The target is a thioredoxin domain-containing protein from a Marinimicrobia bacterium.

Target sequence: MLQRKNESYTLRFVHRLWIFGFFFCFNCGGFELRLITVDELLREVRSYRGEKAVLVNIWATWCKPCVDEFPMIVNLENTEKDLKVIFVSADFIDNKKEVKKFLIQQNLKEDLFIKNQKDQKFIDGLHKDWTGALPFTILFGKTTGKVVDYWEGKRSKKEFLAAIRKTIK

Starting minibinder sequence: MKKPKEIFKEHVLKHKKYFKKELKKKGKKLSDKEFEEFVEKKGEKYEESMLKRKKYDESFQWFPFERYLD

Structure prediction before any mutation:
């Protein structure tokens, strides 16, 4: 990730010289689709505690309502200053190419995830009230890092914004 | 919008090799014909589960297909 805060990128001048000095194996291209378990996902979420609220969206390429709402959610991260959006595909691993193609078409370059865990274990680990319906959206508070809202199914931009505003406060 | 059982059948049949392997681990070794019959029967149970939801509509699709291997 070229824009990750954990590198303290105020020293980007030095980092760029490193990139030019290395082989192309430093195409930290953000096109890597990362396999993730629910525990790893929650660890990613916790890393934003105190800095951003986190919206997690579980989706799949074959899920029409997921795909329909996807571009609106991508835009929310761009317009909502204190919000991090994390998408996790529930597609089977053999569908990685289709997942990656879709994410590239959405202009997403970093933090690209696909579930690498059996469905029920991932569902149970993420939230007790999630029945397994897609899309699934769950919001974590900026200050507390704890769940502050969640829902199943497609929602409008207005409904997303209302939930997000409660979370960032 | 496709009926829930059609979504289930389409997905599970697309990934037949994976699901037959998981069933074999559970002691169910099925021929291709037996697998299709199993998928049809489980697709009906899947749809029943979806329709029991308080407010089924086209805003969502159920993804835990593995739940129905038991």
């Amino acid at each position: 990730m070229l824009q990750r805060k954990n590198e303290s990128y105020t020293l980007r001048f030095v980092h760029r010289l490193w990139i030019f000095g290395f082989f192309f194996c430093f195409n930290c291209g953000g096109f890597e689709l990362r396999l993730i378990t629910v525990d790893e996902l929650l660890r990613e979420v916790r890393s934003y505690r105190g800095e951003k609220a986190v919206l997690v969206n579980i989706w799949a390429t074959w899920c029409k309502p997921c795909v329909d709402e996807f571009p609106m959610i991508v835009n929310l991260e761009n317009t909502e200053k204190d919000l991090k959006v994390i998408f996790v595909s529930a597609d089977f691993i053999d569908n990685k190419k289709e997942v990656k193609k879709f994410l590239i078409q959405q202009n997403l370059k970093e933090d690209l995830f696909i579930k690498n865990q059996k469905d029920q274990k991932f569902i149970d680990g993420l939230h007790k009230d999630w029945t397994g319906a897609l899309p699934f959206t769950i919001l974590f508070g900026k200050t507390t890092g704890k769940v502050v809202d969640y829902w199943e199914g497609k929602r409008s931009k207005k409904e997303f914004l209302a939930a997000i505003r409660k979370t960032i406060k | 919008m496709k009926k829930p059982k059609e979504i289930f059948k389409e997905h599970v049949l697309k990934h037949k090799k994976y699901f037959k392997k998981e069933l074999k681990k559970k002691g169910k070794k099925l021929s291709d014909k037996e697998f299709e019959e199993f998928v049809e029967k489980k697709g009906e149970k899947y749809e029943e589960s979806m329709l029991k939801r308080k407010k089924y509509d086209e805003s969502f699709q159920w993804f835990p297909f593995e739940r129905y291997l038991d």

The structures and binding effects described here are all computed predictions, and none has been measured.

What happens to binding when the binder takes the edits F60->L and F63->Y?

Prediction: Nothing. The starting sequence remains the working design. In the binder's loop, F63 nestles among the target's W62, A90, D119, I123, W130, G132 and L134, with a backbone hydrogen bond to G132. Tyrosine only grazes T131 and G132, perhaps because its hydroxyl fits this largely nonpolar pocket poorly. L60 leaves the target's A133 for E152 and G153, while the binder's S59 and Q61 gain packing against the target's K154 and W62. These shifts may compensate, but the contacts don't fully explain why leaving the pocket costs so little.

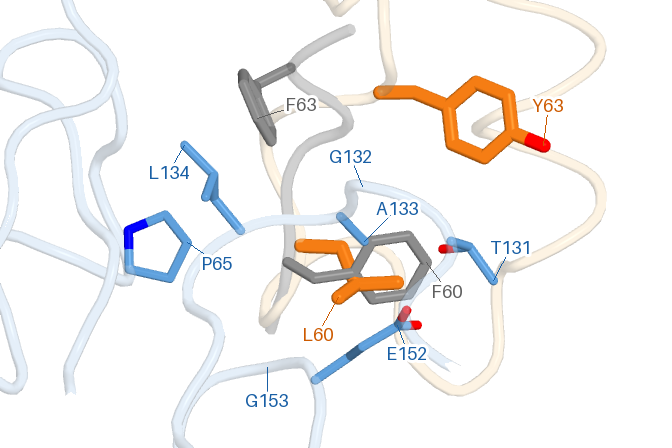
F63->Y and F60->L near the target's T131, G132, A133, E152 and G153, with old side chains in gray, new ones in orange and target residues in blue. The close-ups each come from a single predicted structure, whose polar contacts are dashed; the text follows the consensus of the predictions, so the two can differ.

Would F60->Q with R67->P be a step backward for this binder?

Prediction: Yes, binding worsens. The complex has no reliable modelled arrangement, so only the old contacts offer clues. F60 rests on the target's A133, and R67 hydrogen-bonds to Q120 and the backbone of T131. Glutamine is more polar than the ring it replaces, while proline cannot donate those bonds and constrains the loop. Either edit could be responsible.

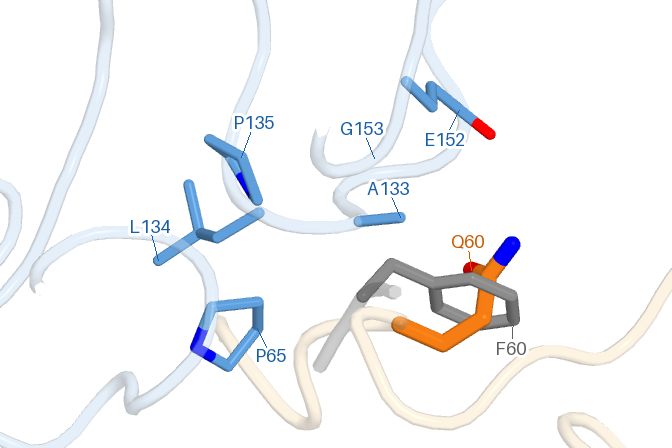
F60->Q laid onto the working design's pose, near the target's P65, A133 and L134.

Is a binder with R53->A and Q61->N likely to gain or lose affinity?

Prediction: Likely to lose it. No trustworthy binding position emerges. Alanine cannot make the hydrogen bond to the target's T131 or the salt bridge to E152 that R53 supplies from the loop. Q61 lies against the target's C63 and P65 and pairs its backbone with L134. Asparagine is one carbon shorter and might fall short of that surface, though this design cannot separate the two edits.

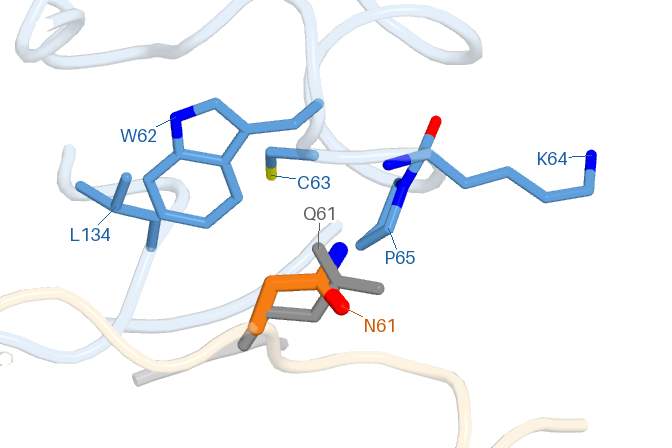
Q61->N beside the target's W62, C63, P65 and L134.

Is there any binding benefit from Q61->M?

Prediction: No benefit, no harm. Methionine keeps the contacts with the target's C63 and P65 and the backbone bond to L134, and it also reaches the target's W62. The binder's H11 picks up the target's F92. A flexible, nonpolar side chain seems compatible with this patch, but the edit is not carried forward here.

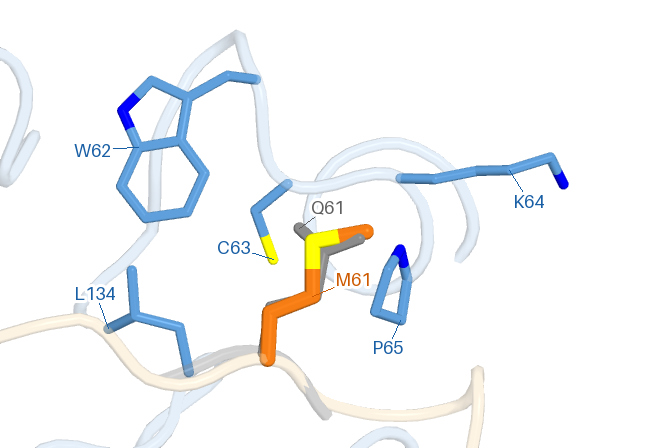
Q61->M beside the target's W62, C63, P65 and L134.

Would swapping the working design for one with S59->H and E66->N improve binding?

Prediction: No, a setback. The binder's placement becomes uncertain. In the working design's loop, S59 makes a backbone hydrogen bond with the target's K154, while E66 leans on K118 and D119 and hydrogen-bonds to the D119 backbone. A bulky histidine could disturb the first pairing, or a shorter, neutral asparagine could weaken the second.

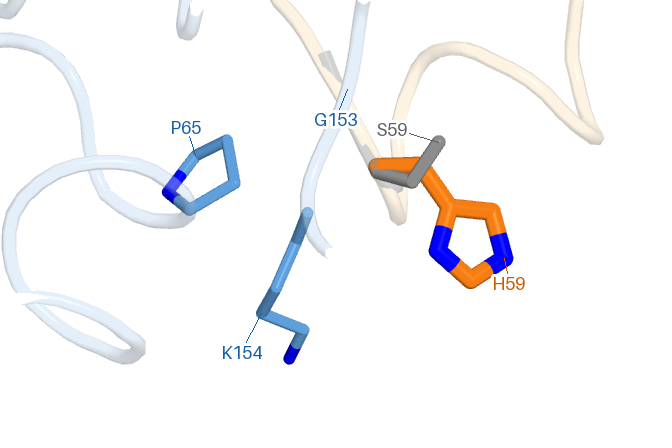
S59->H near the target's P65, G153 and K154.

Consider H15->E. Does it raise, lower or preserve binding?

Prediction: Lowers it. The model cannot place this variant with confidence. H15, in the binder's first helix, sits against the target's F92 and hydrogen-bonds to D94. Glutamate would put a negative charge next to that aspartate and normally cannot donate a hydrogen bond to it, so repulsion is a plausible cause.

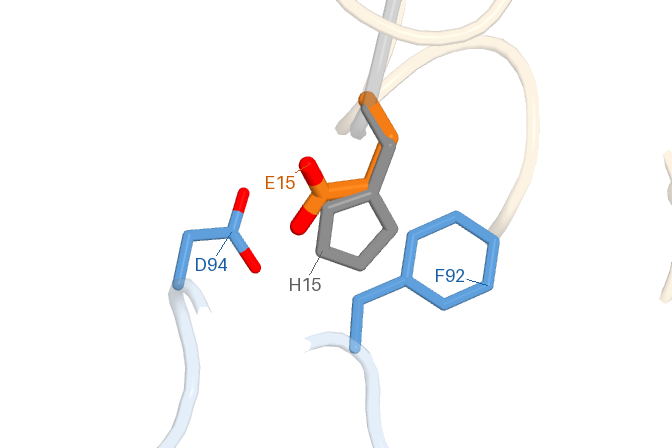
H15->E laid onto the working design's pose, near the target's F92 and D94.

What verdict describes the effect of F19->Y with F60->Y on binding?

Prediction: None. Y19, in the first helix, touches the target's F92 just as phenylalanine does, suggesting room for a hydroxyl there. Y60 gives up A133 and only brushes the target's P65 and L134, while the binder's H11 gains contact with F92. Position 60 has now left A133 in two designs without a net penalty, so that contact may be dispensable.

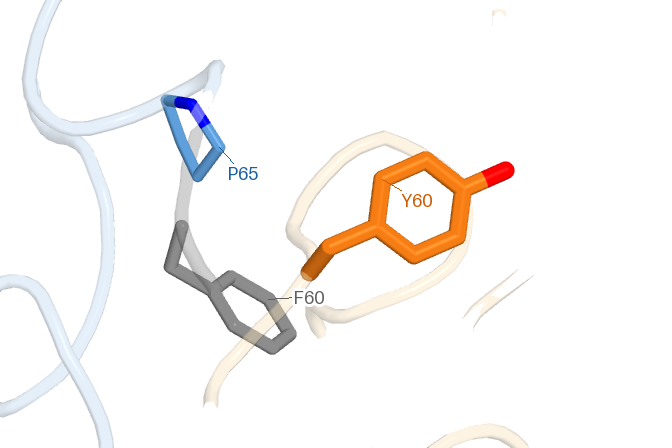
F60->Y near the target's P65, with the old binder laid onto the new pose.

Would R53->N set this binder back?

Prediction: No, more like standing still. Asparagine loses both the hydrogen bond to the target's T131 and the salt bridge to E152, and finds no lasting partner. Those bonds apparently add little, as can happen when water competes for polar groups. This casts suspicion on Q61->N in the earlier pair, although alanine at 53 is never tested alone.

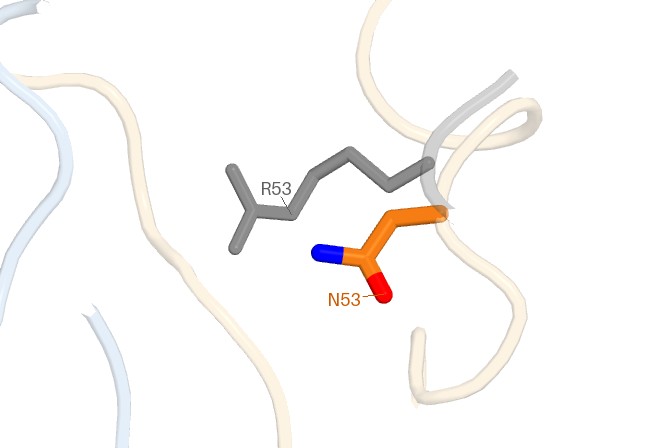
R53->N with the old binder laid onto the new pose and no target residue close enough to be drawn.

Should we expect E66->R to gain or lose affinity?

Prediction: Likely to lose it. No dependable pose is found. E66 is near the target's negatively charged D119, so reversing its charge might look helpful. But E66 also hydrogen-bonds to the D119 backbone and lies against the positively charged K118. Arginine cannot accept a hydrogen bond as glutamate does and may be repelled by the lysine.

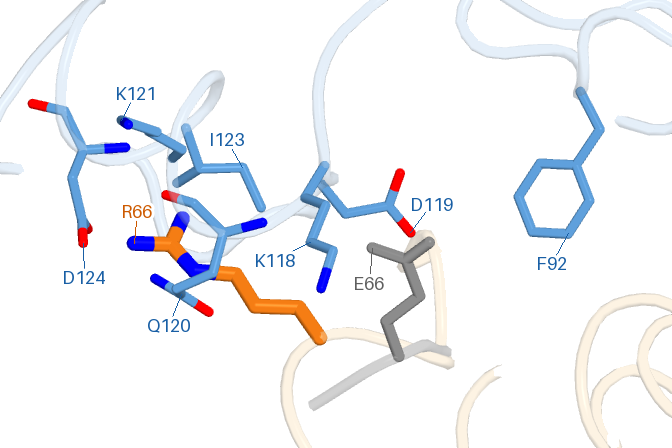
E66->R laid onto the working design's pose, near the target's K118, D119 and Q120.

Does binding benefit from Y18->H?

Prediction: It neither benefits nor suffers. Histidine takes over tyrosine's contact with the target's F92, and the binder's H11 and E66 now touch F92 too. A smaller, more polar ring seems adequate at this helix position.

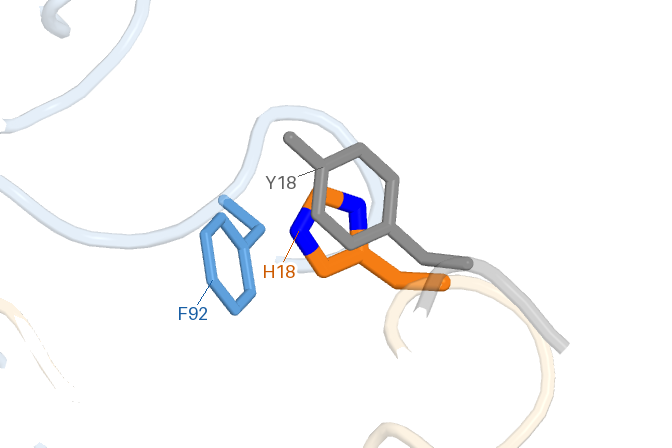
Y18->H beside the target's F92.

Would trading the working design for the H11->L variant improve binding?

Prediction: No, it's a lateral change. In the first helix, H11 rests on the target's W62, and leucine spans both W62 and F92. The binder's H15 gains contact with the target's N95, but Q61 loses C63 and R67 loses its bond to the T131 backbone. The extra nonpolar contact may be offset by these losses in the loop. The starting sequence is still the working design.

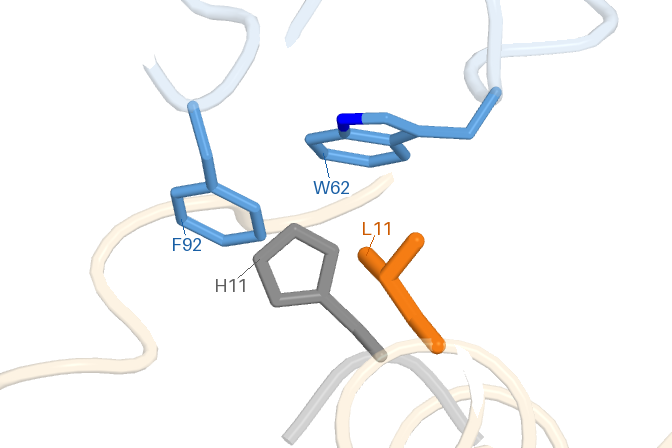
H11->L beside the target's W62 and F92.

Consider H11->Q together with W62->L in the binder. Do they raise, lower or preserve binding?

Prediction: They raise it, and this becomes the working design. Q11 stays against the target's own W62. In the loop, the binder's tryptophan touches the target's T131, whereas the leucine replacing it settles against A133. A smaller aliphatic side chain may seat the loop more comfortably there, but neither edit is tested alone, so the credit belongs to the pair.

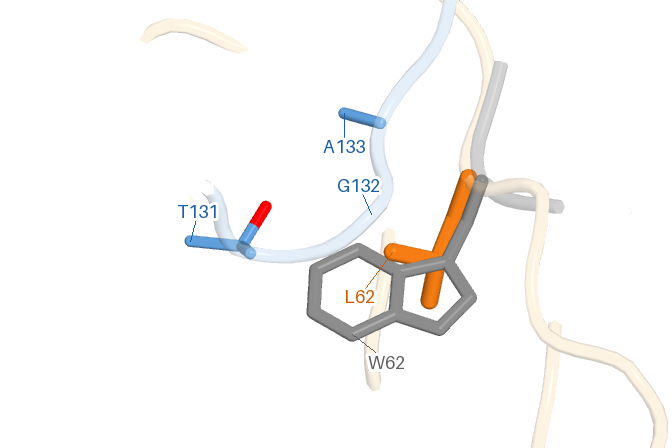
The binder's W62->L near the target's T131, G132 and A133.

What is the binding consequence of Q11->M?

Prediction: Decline. Methionine still lies against the target's W62, but the binder's K14 loses a hydrogen bond to the target's N95, and R53 loses its salt bridge to E152. That bridge looked dispensable earlier, so a small shift of the helix is a possible, unproven explanation. As with leucine, a greasier residue at 11 brings no predicted advantage, and glutamine stays.

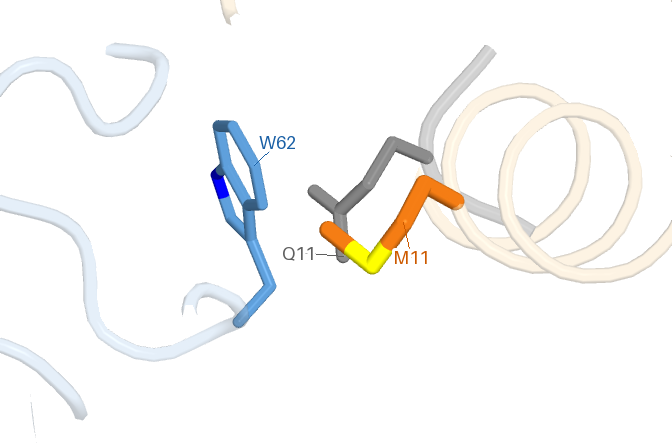
Q11->M beside the target's W62.

Would E66->F be a step backward?

Prediction: Yes, binding weakens. Phenylalanine removes the like-charge pairing with the target's D119, but it gives up the hydrogen bond to that residue's backbone and holds no stable contact with the target. Every replacement tried at 66 comes with weaker predicted binding, suggesting that glutamate's reach and ability to accept a hydrogen bond outweigh the nearby negative charge.

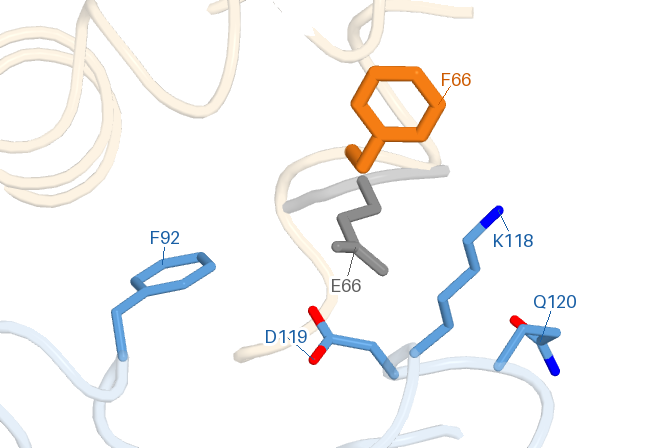
E66->F near the target's F92, K118, D119 and Q120.

With Q11 and L62 in the binder, is Q61->M likely to gain or lose affinity?

Prediction: Likely to gain it, and M61 joins the working design. As before, methionine adds the target's W62 to its contacts with C63 and P65 and keeps the backbone bond to L134. The binder's K14 gains a salt bridge to the target's E98, while E66 loses its packing and hydrogen bond with D119, so those are not essential in every setting. The same edit is neutral in the starting design, which suggests that Q11, L62 or both let the nonpolar contact pay off.

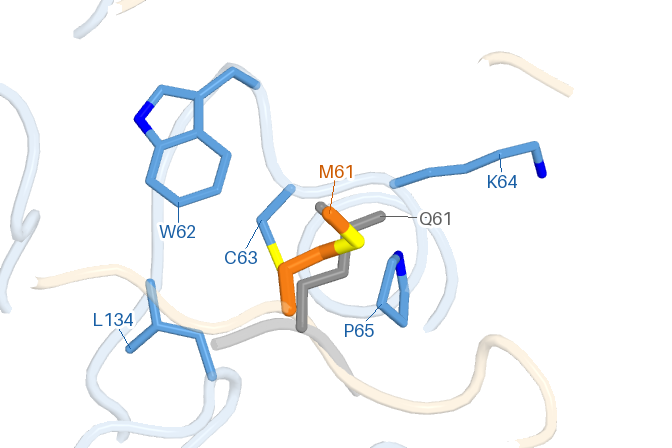
Q61->M in the binder carrying Q11 and L62, beside the target's W62, C63, P65 and L134.

Any binding benefit from H15->N?

Prediction: Yes, a benefit, and the edit is kept. Asparagine stays against the target's F92 but hydrogen-bonds to N95 instead of D94. The binder's K14 trades its hydrogen bond to N95 for a packing contact, and E66 recovers its hold on D119. A compact, neutral amide can both donate and accept hydrogen bonds, and it probably suits this spot because it avoids the charge glutamate would put beside D94.

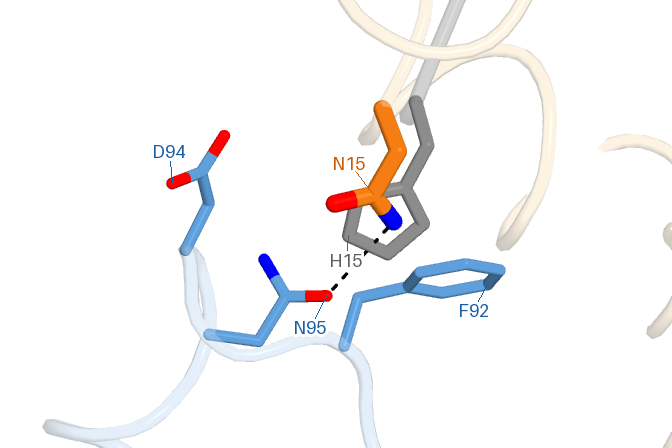
H15->N beside the target's F92, D94 and N95.

The best design overall carries H11->Q, H15->N, Q61->M and W62->L. It is predicted to bind far better than the starting sequence, and its interface is modelled with confidence.

Final sequence: MKKPKEIFKEQVLKNKKYFKKELKKKGKKLSDKEFEEFVEKKGEKYEESMLKRKKYDESFMLFPFERYLD

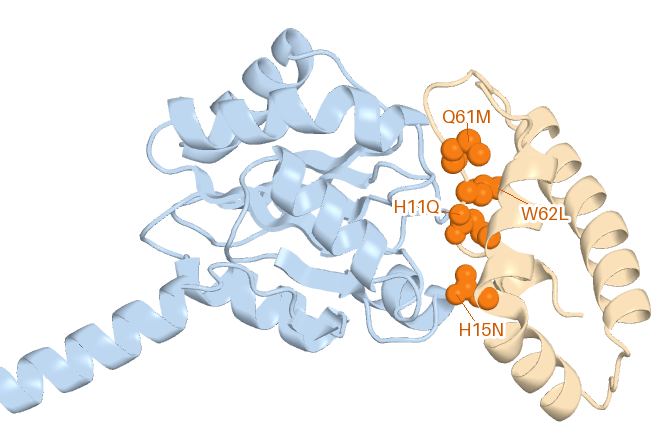
The final complex, with the target in pale blue, the binder in pale orange and side chains that differ from the start as orange spheres.

What does this target want from a binder? The predictions favor a helix that covers the target's W62 and F92, with neutral amides at binder positions 11 and 15. Rings at 18 and 19 also meet F92 and tolerate some variation. Nearby, the binder's K14 and E22 form salt bridges with the target's E98 and K118.

They also favor a loop that pairs its backbone with the target's K154, L134 and G132 through positions 59, 61 and 63. The preferred side chains are methionine at 61 against the target's W62, C63 and P65, leucine at 62 against A133 (tested only alongside Q11), and glutamate at 66 by the D119 backbone. F63 fills the pocket around the target's I123, W130 and L134, although a design with tyrosine there and leucine at 60 holds level. R53 appears replaceable.

The predictions disfavor glutamate at 15, methionine in place of Q11, and arginine or phenylalanine at 66. They also weigh against F60->Q with R67->P, R53->A with Q61->N, and S59->H with E66->N, though only as pairs.